The site on S-adenosylmethionine decarboxylase posed a problem of mixed chemistry. It was largely helical, with acidic side chains, lysines and hydrophobic residues lying close together. A binder had to cover the nonpolar surface while giving suitable partners to any charges it took out of water.

The target sequence was: MKITTVSFLFSEGEHDLLNDKQAVHDLLHDIVKVANLTPLDYSVHAFEPQGLSATLILSESHIALHTWPEDGTGYVLLSSCMQPDENFIPAASDLIQKAFRASVNTAKELV

The starting binder was a 121-residue nanobody: QVQLVESGGGLVQAGGSLRLSCAASGFTSSDYNAYWYRQAPGKEREWVAAIYSFSSSTRYADSVKGRFTISRDNAKNTVYLQMNSLKPEDTAVYYCNVLDFTGPYGFDDYWGQGTQVTVSA

Co-folded model of the target and the binder:
């Protein structure tokens, strides 16, 4: 069985969007939709004074996110038993940029 | 082929209202995120509003919060931007942008040609 992990690092995100639980919720569901995976359970934690950590459990995998609104930065990490197609990274990067008005600085597949 | 056509722009006095429409053709479902952007002469295109397929939630740029409302009518495949309390700084070409999750290639990014909004003092 091969597990593929895709990691996205982003910066210059807008503070209020990076601290917005609904924006994170929608982004994770959009990325999972592009990956053609099935969402099951969502969890989010808001830190004091700011920042979010979220996970979305999938049928056979999961996606996670963490934000640092004070720095305008964060990451998204998707692990899956399915191989994402070659258009996944650009598509997910575009979704992150639109959700947070951020720049995706690093996006790559880890084995 | 998906095509987006914006309409509803025009000249309006400050404090007035306009409603923009973005008619989408070639879509077979309602599984898309929609966005409004605007570009004033000599400036970069900026995001204005978003509406998300999954949750139907909306988000707005700080400069338009409380004045603009994005919405959609899935039966007509049309996205709207209701603009109230318009200011001269809202003068721009307004663009509709759609991210379609159900196209034949799984993820398609479409843009309209834009509609001019001019707000006079």
């Amino acid at each position: 069985m091969k597990i593929t992990t895709v990691s996205f690092l982003f910066s210059e995100g807008e503070h209020d969007l990076l601290n917005d639980k609904q924006a994170v919720h929608d982004l994770l569901h959009d990325i999972v939709k592009v990956a053609n995976l099935t969402p099951l359970d969502y969890s989010v934690h808001a830190f004091e004074p700011q920042g979010l950590s979220a996970t979305l459990i999938l049928s056979e995998s999961h996606i996670a996110l963490h934000t640092w609104p004070e720095d305008g930065t964060g990451y998204v990490l998707l692990s899956s038993c399915m191989q994402p197609d070659e258009n996944f990274i650009p598509a997910a990067s575009d979704l992150i940029q639109k959700a947070f008005r951020a720049s995706v600085n690093t996006a790559k597949e880890l084995v | 082929q998906v095509q987006l056509v914006e309409s509803g722009g025009g000249l309006v006095q400050a404090g007035g209202s306009l409603r923009l429409s973005c008619a989408a053709s070639g879509f077979t479902s309602s599984d898309y995120n929609a966005y409004w952007y605007r570009q004033a002469p000599g400036k970069e295109r900026e995001w204005v509003a978003a509406i998300y397929s999954f949750s139907s939630s909306t988000r707005y740029a700080d400069s338009v919060k409380g004045r603009f409302t994005i919405s959609r009518d899935n039966a007509k495949n049309t996205v709207y931007l209701q603009m109230n309390s318009l200011k001269p700084e809202d003068t721009a070409v307004y663009y509709c942008n759609v991210l379609d999750f159900t196209g034949p290639y799984g993820f398609d990014d479409y843009w309209g040609q834009g509609t001019q909004v001019t707000v006079s003092a």

All structures and binding outcomes here were computed from models of the complex, not measured. Numbering runs sequentially along each chain rather than by an antibody scheme. A script chose the mutations, always in the binder, and each step was compared with the baseline, the best design up to that point.

## Step 1: L99R

The L99R variant was predicted to lose much of its affinity. L99, in CDR3, had packed against target K98, and with arginine there the binder found no reliable placement. The likely trouble was a positive charge set beside a lysine. The starting design remained the baseline.

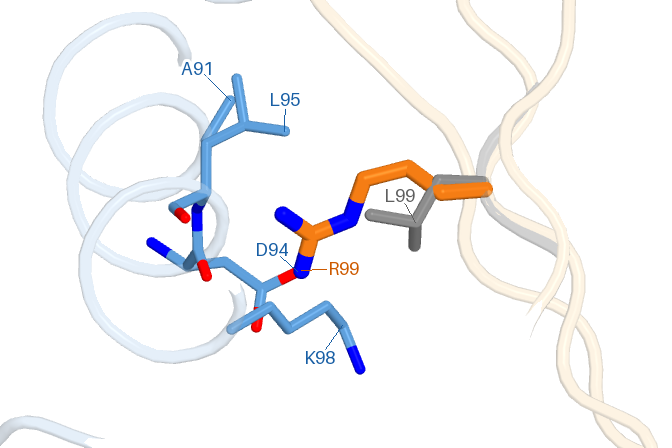
L99R overlaid on the baseline pose near target A91, D94, L95 and K98, with the old side chain gray, the new one orange and target residues blue. In every panel, a dashed line is a polar contact in that particular model; only those that persist from model to model count as bonds in the text.

## Step 2: F54E/F107V

With F54E/F107V, predicted binding to the target was enhanced. In CDR2, F54 had lain against target H25 and H29, whereas the glutamate formed a salt bridge with target K33. In CDR3, F107 had covered target V34, A91, D94 and L95, and the smaller valine kept only V34. The new ion pair was an attractive explanation, but neither mutation was tested alone. Both were carried forward.

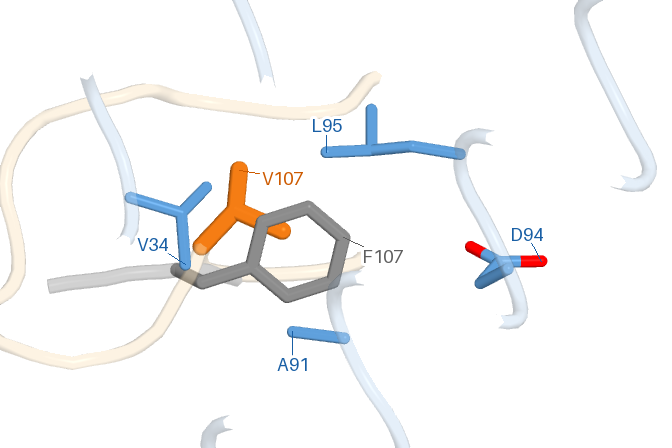
F107V with target V34, A91, D94 and L95.

## Step 3: Y52F

Introduced into the baseline, Y52F produced a loss in predicted binding. This CDR2 ring packed on target D26 with or without its hydroxyl, so the contacts did not explain the difference. Perhaps the more polar tyrosine was a better neighbor for a carboxylate. It was retained.

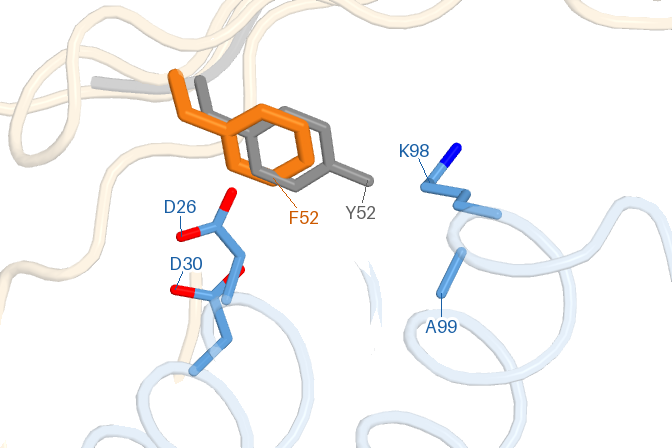
Y52F with target D26, D30, K98 and A99.

## Step 4: S55N

In the S55N variant, the modelled interaction was greatly weakened. S55 in CDR2 had hydrogen-bonded to target D26, and the mutant could not be docked with confidence. Asparagine can also donate a hydrogen bond, but it is longer and probably did not fit where the small hydroxyl had. Serine stayed.

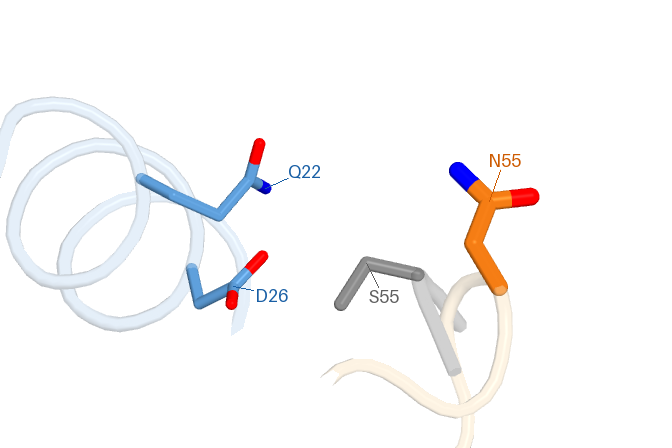
S55N overlaid on the baseline pose, with target Q22 and D26.

## Step 5: L99K/Y105R

The L99K/Y105R variant lost affinity heavily in the prediction and had no dependable binding mode. L99 had rested on target K98, while Y105, also in CDR3, had only grazed target V34 and D85. A cation at position 99 echoed the first step and again suggested repulsion from that lysine, though Y105R may have contributed. Neither was kept.

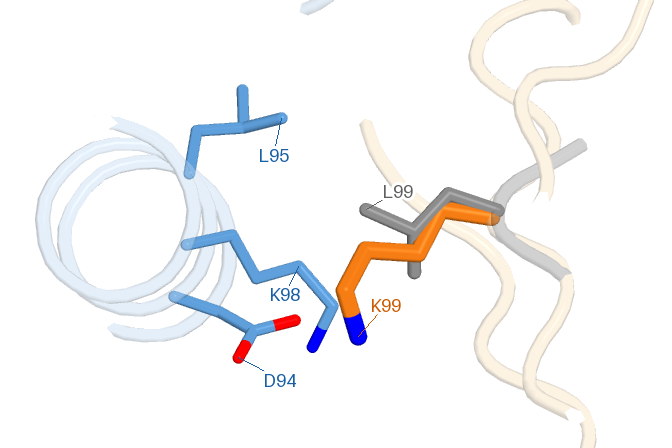
L99K overlaid on the baseline pose, with target D94, L95 and K98.

## Step 6: N33K/R59Q

For N33K/R59Q, computed binding was sharply diminished. Binder N33, in CDR1, had hydrogen-bonded to target D30, and R59, in CDR2, had formed a salt bridge with target D26 while packing on L17 and A23. Lysine might seem a natural partner for an aspartate, but the pair of mutations left no convincing complex in which to see what either did. The baseline stood.

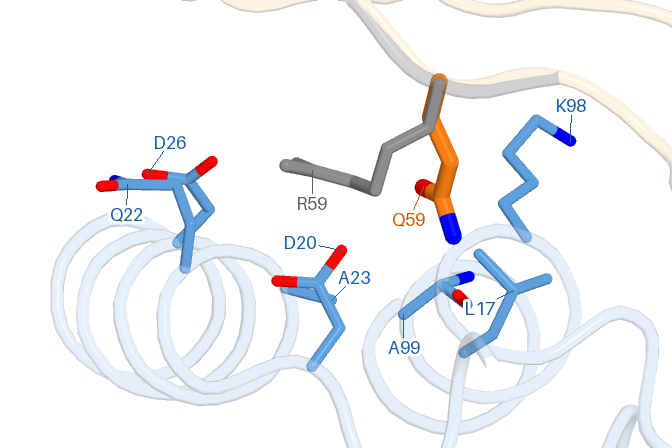
R59Q overlaid on the baseline pose, with target L17, D20, Q22, A23, D26, K98 and A99.

## Step 7: D31N/N33Q

Adding D31N/N33Q to the baseline caused a large loss in predicted binding, with no trustworthy pose. Both CDR1 changes looked conservative. However, one removed the charge that paired with target K33, and the other lengthened the amide that bonded to target D30. Either could have mattered, and both were discarded.

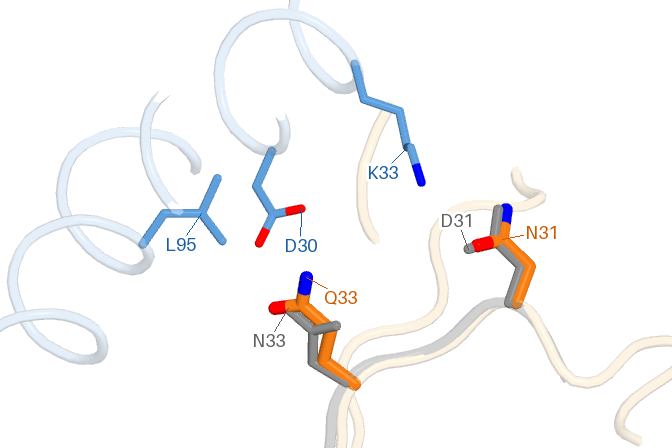
D31N and N33Q overlaid on the baseline pose, with target D30, K33 and L95.

## Step 8: L99N

In the L99N variant, the predicted interaction was essentially preserved. The asparagine hydrogen-bonded to target K98 where leucine had packed against it. That lysine also gained a salt bridge from binder D109 and lost its hydrogen bond to framework Y37. Position 99 thus accepted a neutral polar residue, suggesting that charge or length, rather than polarity, had been the earlier difficulty. With no clear gain, leucine stayed.

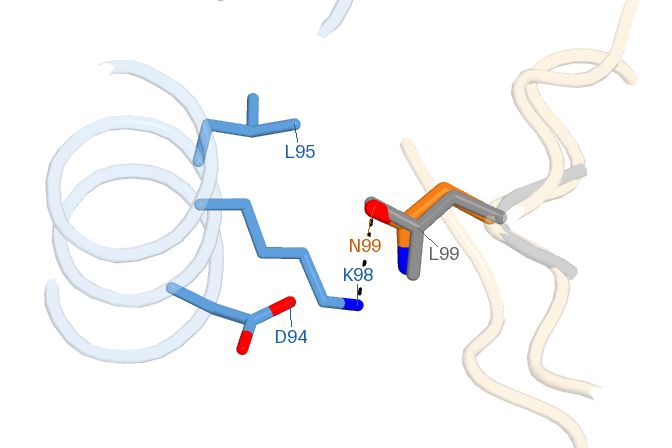
L99N with target D94, L95 and K98.

## Step 9: Y52F/F101A

The Y52F/F101A variant was predicted to bind far more weakly, and its placement was uncertain. Besides changing the ring on target D26, it cut back F101 in CDR3, which had packed across target D30, K33, V34 and L95. Y52F alone had cost less, so the further drop pointed to F101A, presumably because a methyl group left that surface uncovered. The pair was dropped.

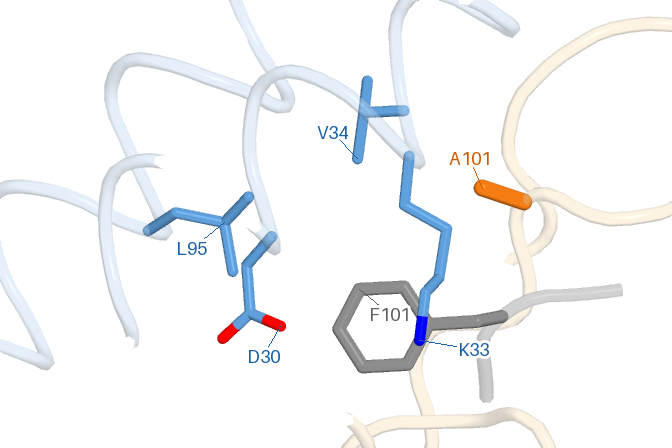
F101A with target D30, K33, V34 and L95.

## Step 10: R59Q

With R59Q alone, modelled binding was diminished. Glutamine still touched target L17 and found a hydrogen bond to D20, but gave up the D26 salt bridge and the packing on A23. Binder P104, Y105 and V107 gained contacts with target N36, A35 and A91, respectively, while framework E46 lost its salt bridge to target R101 and W47 lost hydrogen bonds to target K98 and R101. The ion pair with D26 was apparently worth keeping, and arginine remained. The milder loss also implied that N33K had added to the damage in step 6.

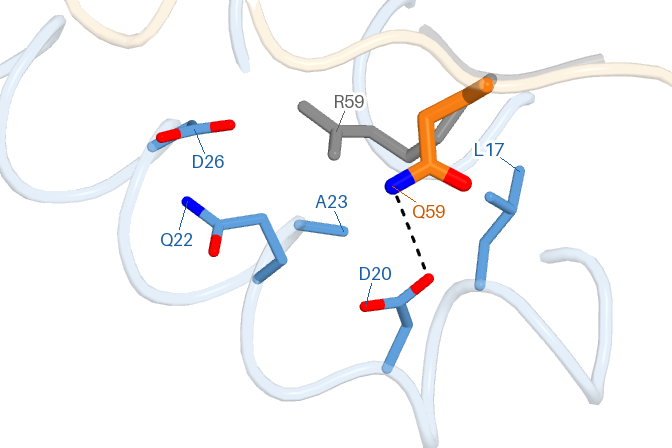
R59Q with target L17, D20, Q22, A23 and D26.

## Step 11: Y35R/F101L

Placed in the baseline, Y35R/F101L brought a steep loss in predicted binding and no credible pose. Y35 in CDR1 had packed on target K98, so arginine probably put like charges together. Leucine kept position 101 hydrophobic but lacked the broad ring that had spanned target D30, K33, V34 and L95. The effects could not be separated, and neither mutation was kept.

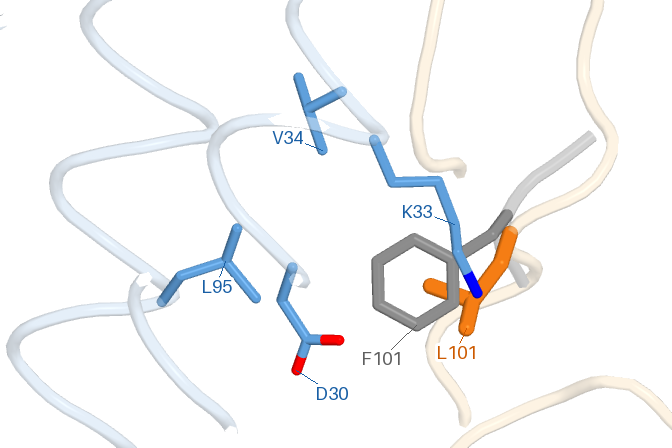
F101L overlaid on the baseline pose, with target D30, K33, V34 and L95.

## Step 12: Y35L

In the Y35L variant, the computed interaction was severely weakened, leaving the binder's position unresolved. Here the tyrosine against target K98 was removed without adding any charge. An aromatic ring can support a lysine's aliphatic stem and interact with its ammonium group, a combination leucine probably could not supply. Y35 was retained.

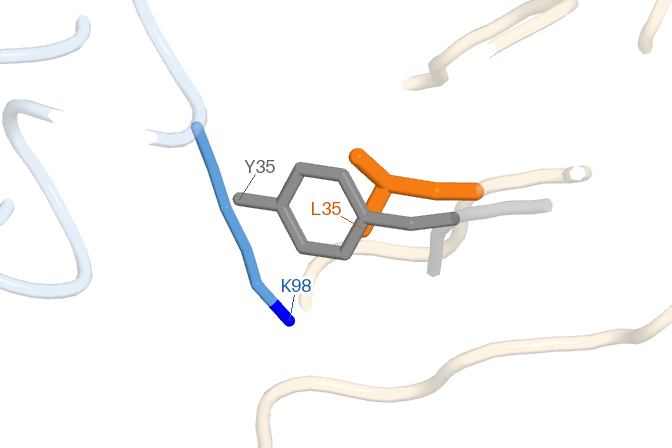
Y35L with target K98.

## Step 13: S53I/D100Y

The S53I/D100Y variant gained predicted affinity. Neither original residue had a persistent target contact. Afterward I53 in CDR2 just brushed target K33, and Y100 in CDR3 still had no regular partner.

The differences lay elsewhere. Binder P104 packed on target N36, and Y105 on target A35 and F88. Meanwhile E46 lost its salt bridge to target R101, and W47 lost its packing on target L17 and its hydrogen bond to the K98 backbone. The loops may have settled differently, but similar shifts had accompanied a loss in step 10, so the contacts gave no clear explanation. Both mutations entered the baseline.

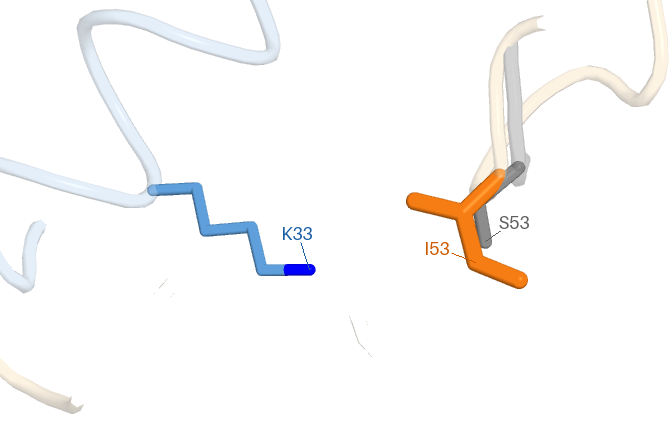
S53I with target K33.

## Step 14: D31W

For D31W, predicted binding was greatly diminished. The tryptophan packed on target K33 in place of the aspartate's salt bridge, and binder E54 now sat close to the like charge of target D30. A large ring apparently could not substitute for a complementary charge here, in keeping with the D31N/N33Q result. Aspartate stayed.

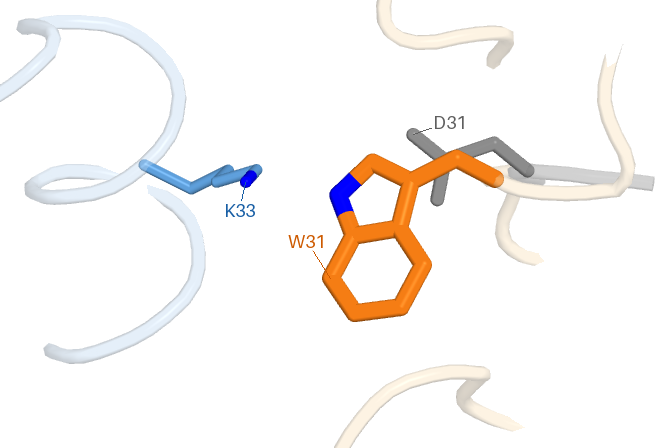
D31W with target K33.

## Step 15: N97D/F101H

On this baseline, N97D/F101H produced a large loss in computed binding, with no well-defined complex. N97 in CDR3 had hydrogen-bonded to target K98, and an aspartate could in principle pair with it. Histidine put a smaller, polar ring where F101 had covered target V34 and L95. Past changes at 101 made it the suspect, but this pair alone could not settle that. It was set aside.

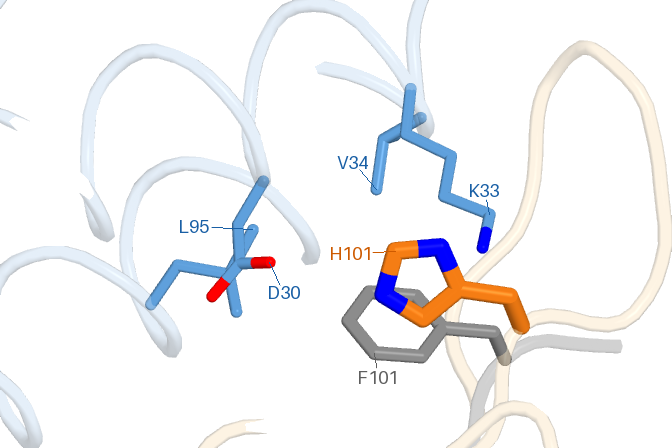
F101H with target D30, K33, V34 and L95.

## Step 16: Y52K/S57H

In the Y52K/S57H variant, the predicted interaction was much weaker and the docking unreliable. Y52 had packed on target D26, while S57, also in CDR2, had hydrogen-bonded to it and touched target Q22. Offering the aspartate a lysine did not make up for these changes, perhaps because the surrounding fit was already tight. The baseline was unchanged.

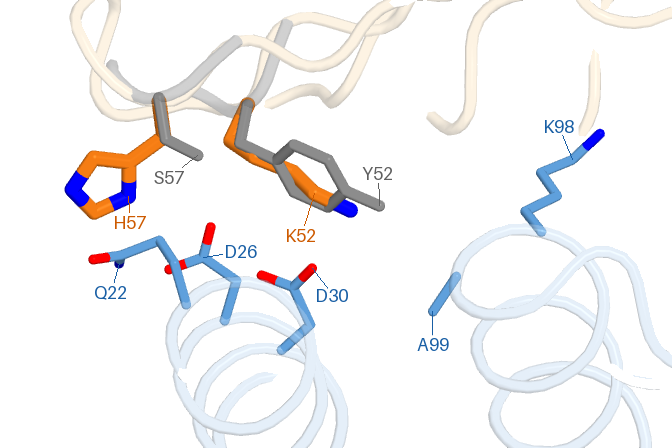
Y52K and S57H with target Q22, D26, D30, K98 and A99.

## Step 17: E54F/G106S

The E54F/G106S variant suffered a large drop in predicted affinity and yielded no secure pose. Restoring phenylalanine removed the carboxylate paired with target K33. G106 had made only glancing contact with target V34, but a side chain there could have strained CDR3. The result fitted a role for E54 without isolating it, and neither change was adopted.

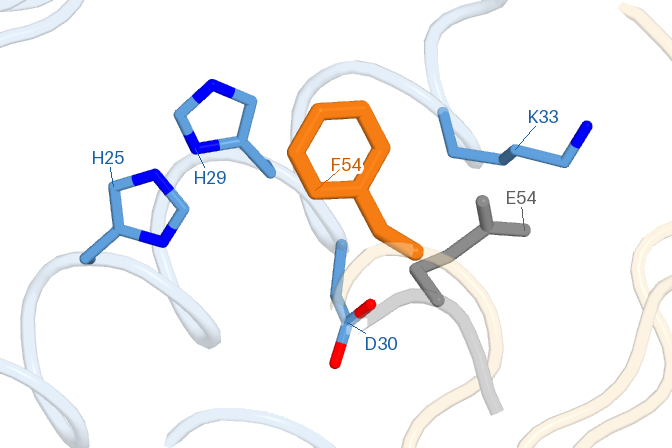
E54F with target H25, H29, D30 and K33.

## Step 18: N97D

With N97D alone, modelled binding was enhanced. The hydrogen bond to target K98 became a salt bridge, with little change in side-chain shape. Binder D109 also paired with that lysine, Y37 lost its bond to it, and W47 regained contact with target L17. The D109 and Y37 exchange had brought no gain in step 8, so the new charge at 97 was the likelier cause. This also implicated F101H in step 15. N97D was carried forward.

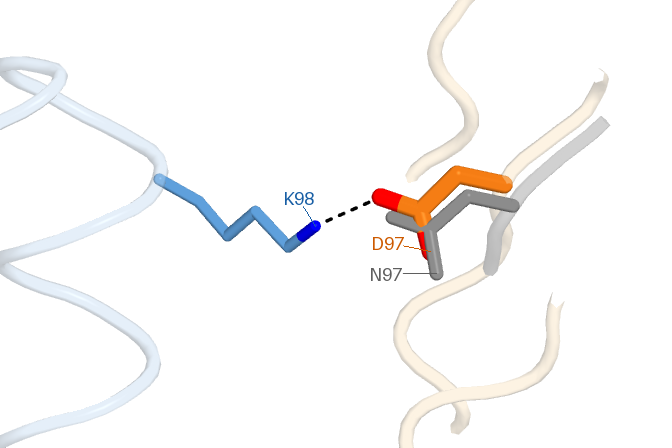
N97D with target K98.

## Step 19: Y52S

Introduced into the baseline, Y52S produced a large loss in predicted binding. Serine still touched target D26 and even added a hydrogen bond, but binder E54 lost its salt bridge to target K33 and L99 lost its packing on target L95. The ring may have braced the neighboring loops. Together with Y52F, this suggested that both ring and hydroxyl mattered, and tyrosine was kept.

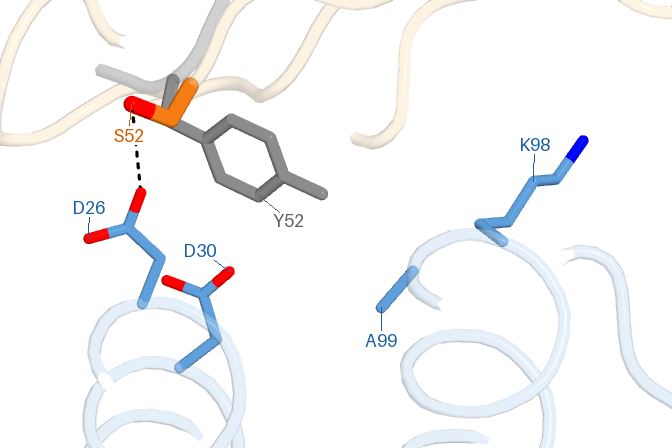
Y52S with target D26, D30, K98 and A99.

## The resulting design

The best design came from step 18 and carried S53I/F54E/N97D/D100Y/F107V. It was predicted to bind far better than the start, with a confidently modelled interface.

Its sequence was: QVQLVESGGGLVQAGGSLRLSCAASGFTSSDYNAYWYRQAPGKEREWVAAIYIESSSTRYADSVKGRFTISRDNAKNTVYLQMNSLKPEDTAVYYCDVLYFTGPYGVDDYWGQGTQVTVSA

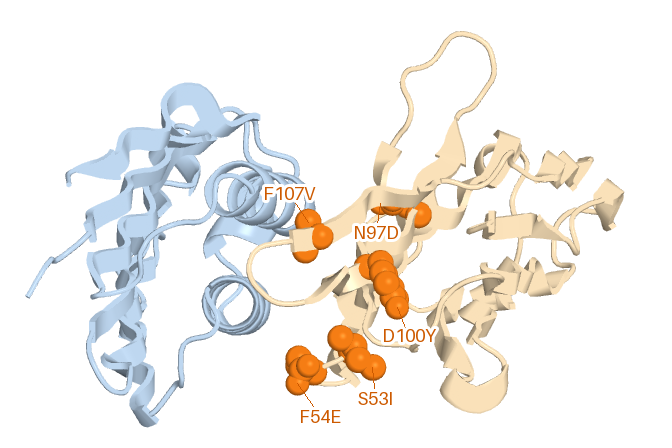
The final complex, with the target pale blue, the binder pale orange and side chains that differ from the start as orange spheres.

## What the target wants

The predictions favored carboxylates facing the target's lysines: binder D31 and E54 at K33, and D97 and D109 at K98. Beside K98 they also favored tyrosine at binder position 35 and a neutral residue, leucine or asparagine, at 99. Around target D26, the preferred binder residues were the small hydroxyls of S55 and S57, the cation of R59 and the whole tyrosine at 52, while the short amide of N33 served target D30.

Binder F101 supplied the central packing over target V34 and L95, and every variant that replaced it fared much worse in the models, though always with a second mutation. In the final complex, binder P104, Y105 and V107 extended the CDR3 contact over target N36, F88 and A91, and Y105 made a backbone hydrogen bond with target V34.

The predictions argued against placing cations near target K98, removing established salt bridges, enlarging the short hydrogen-bonding residues, or trimming the rings at binder positions 35, 52 and 101. They favored adding a complementary charge where the side chain's shape already fitted.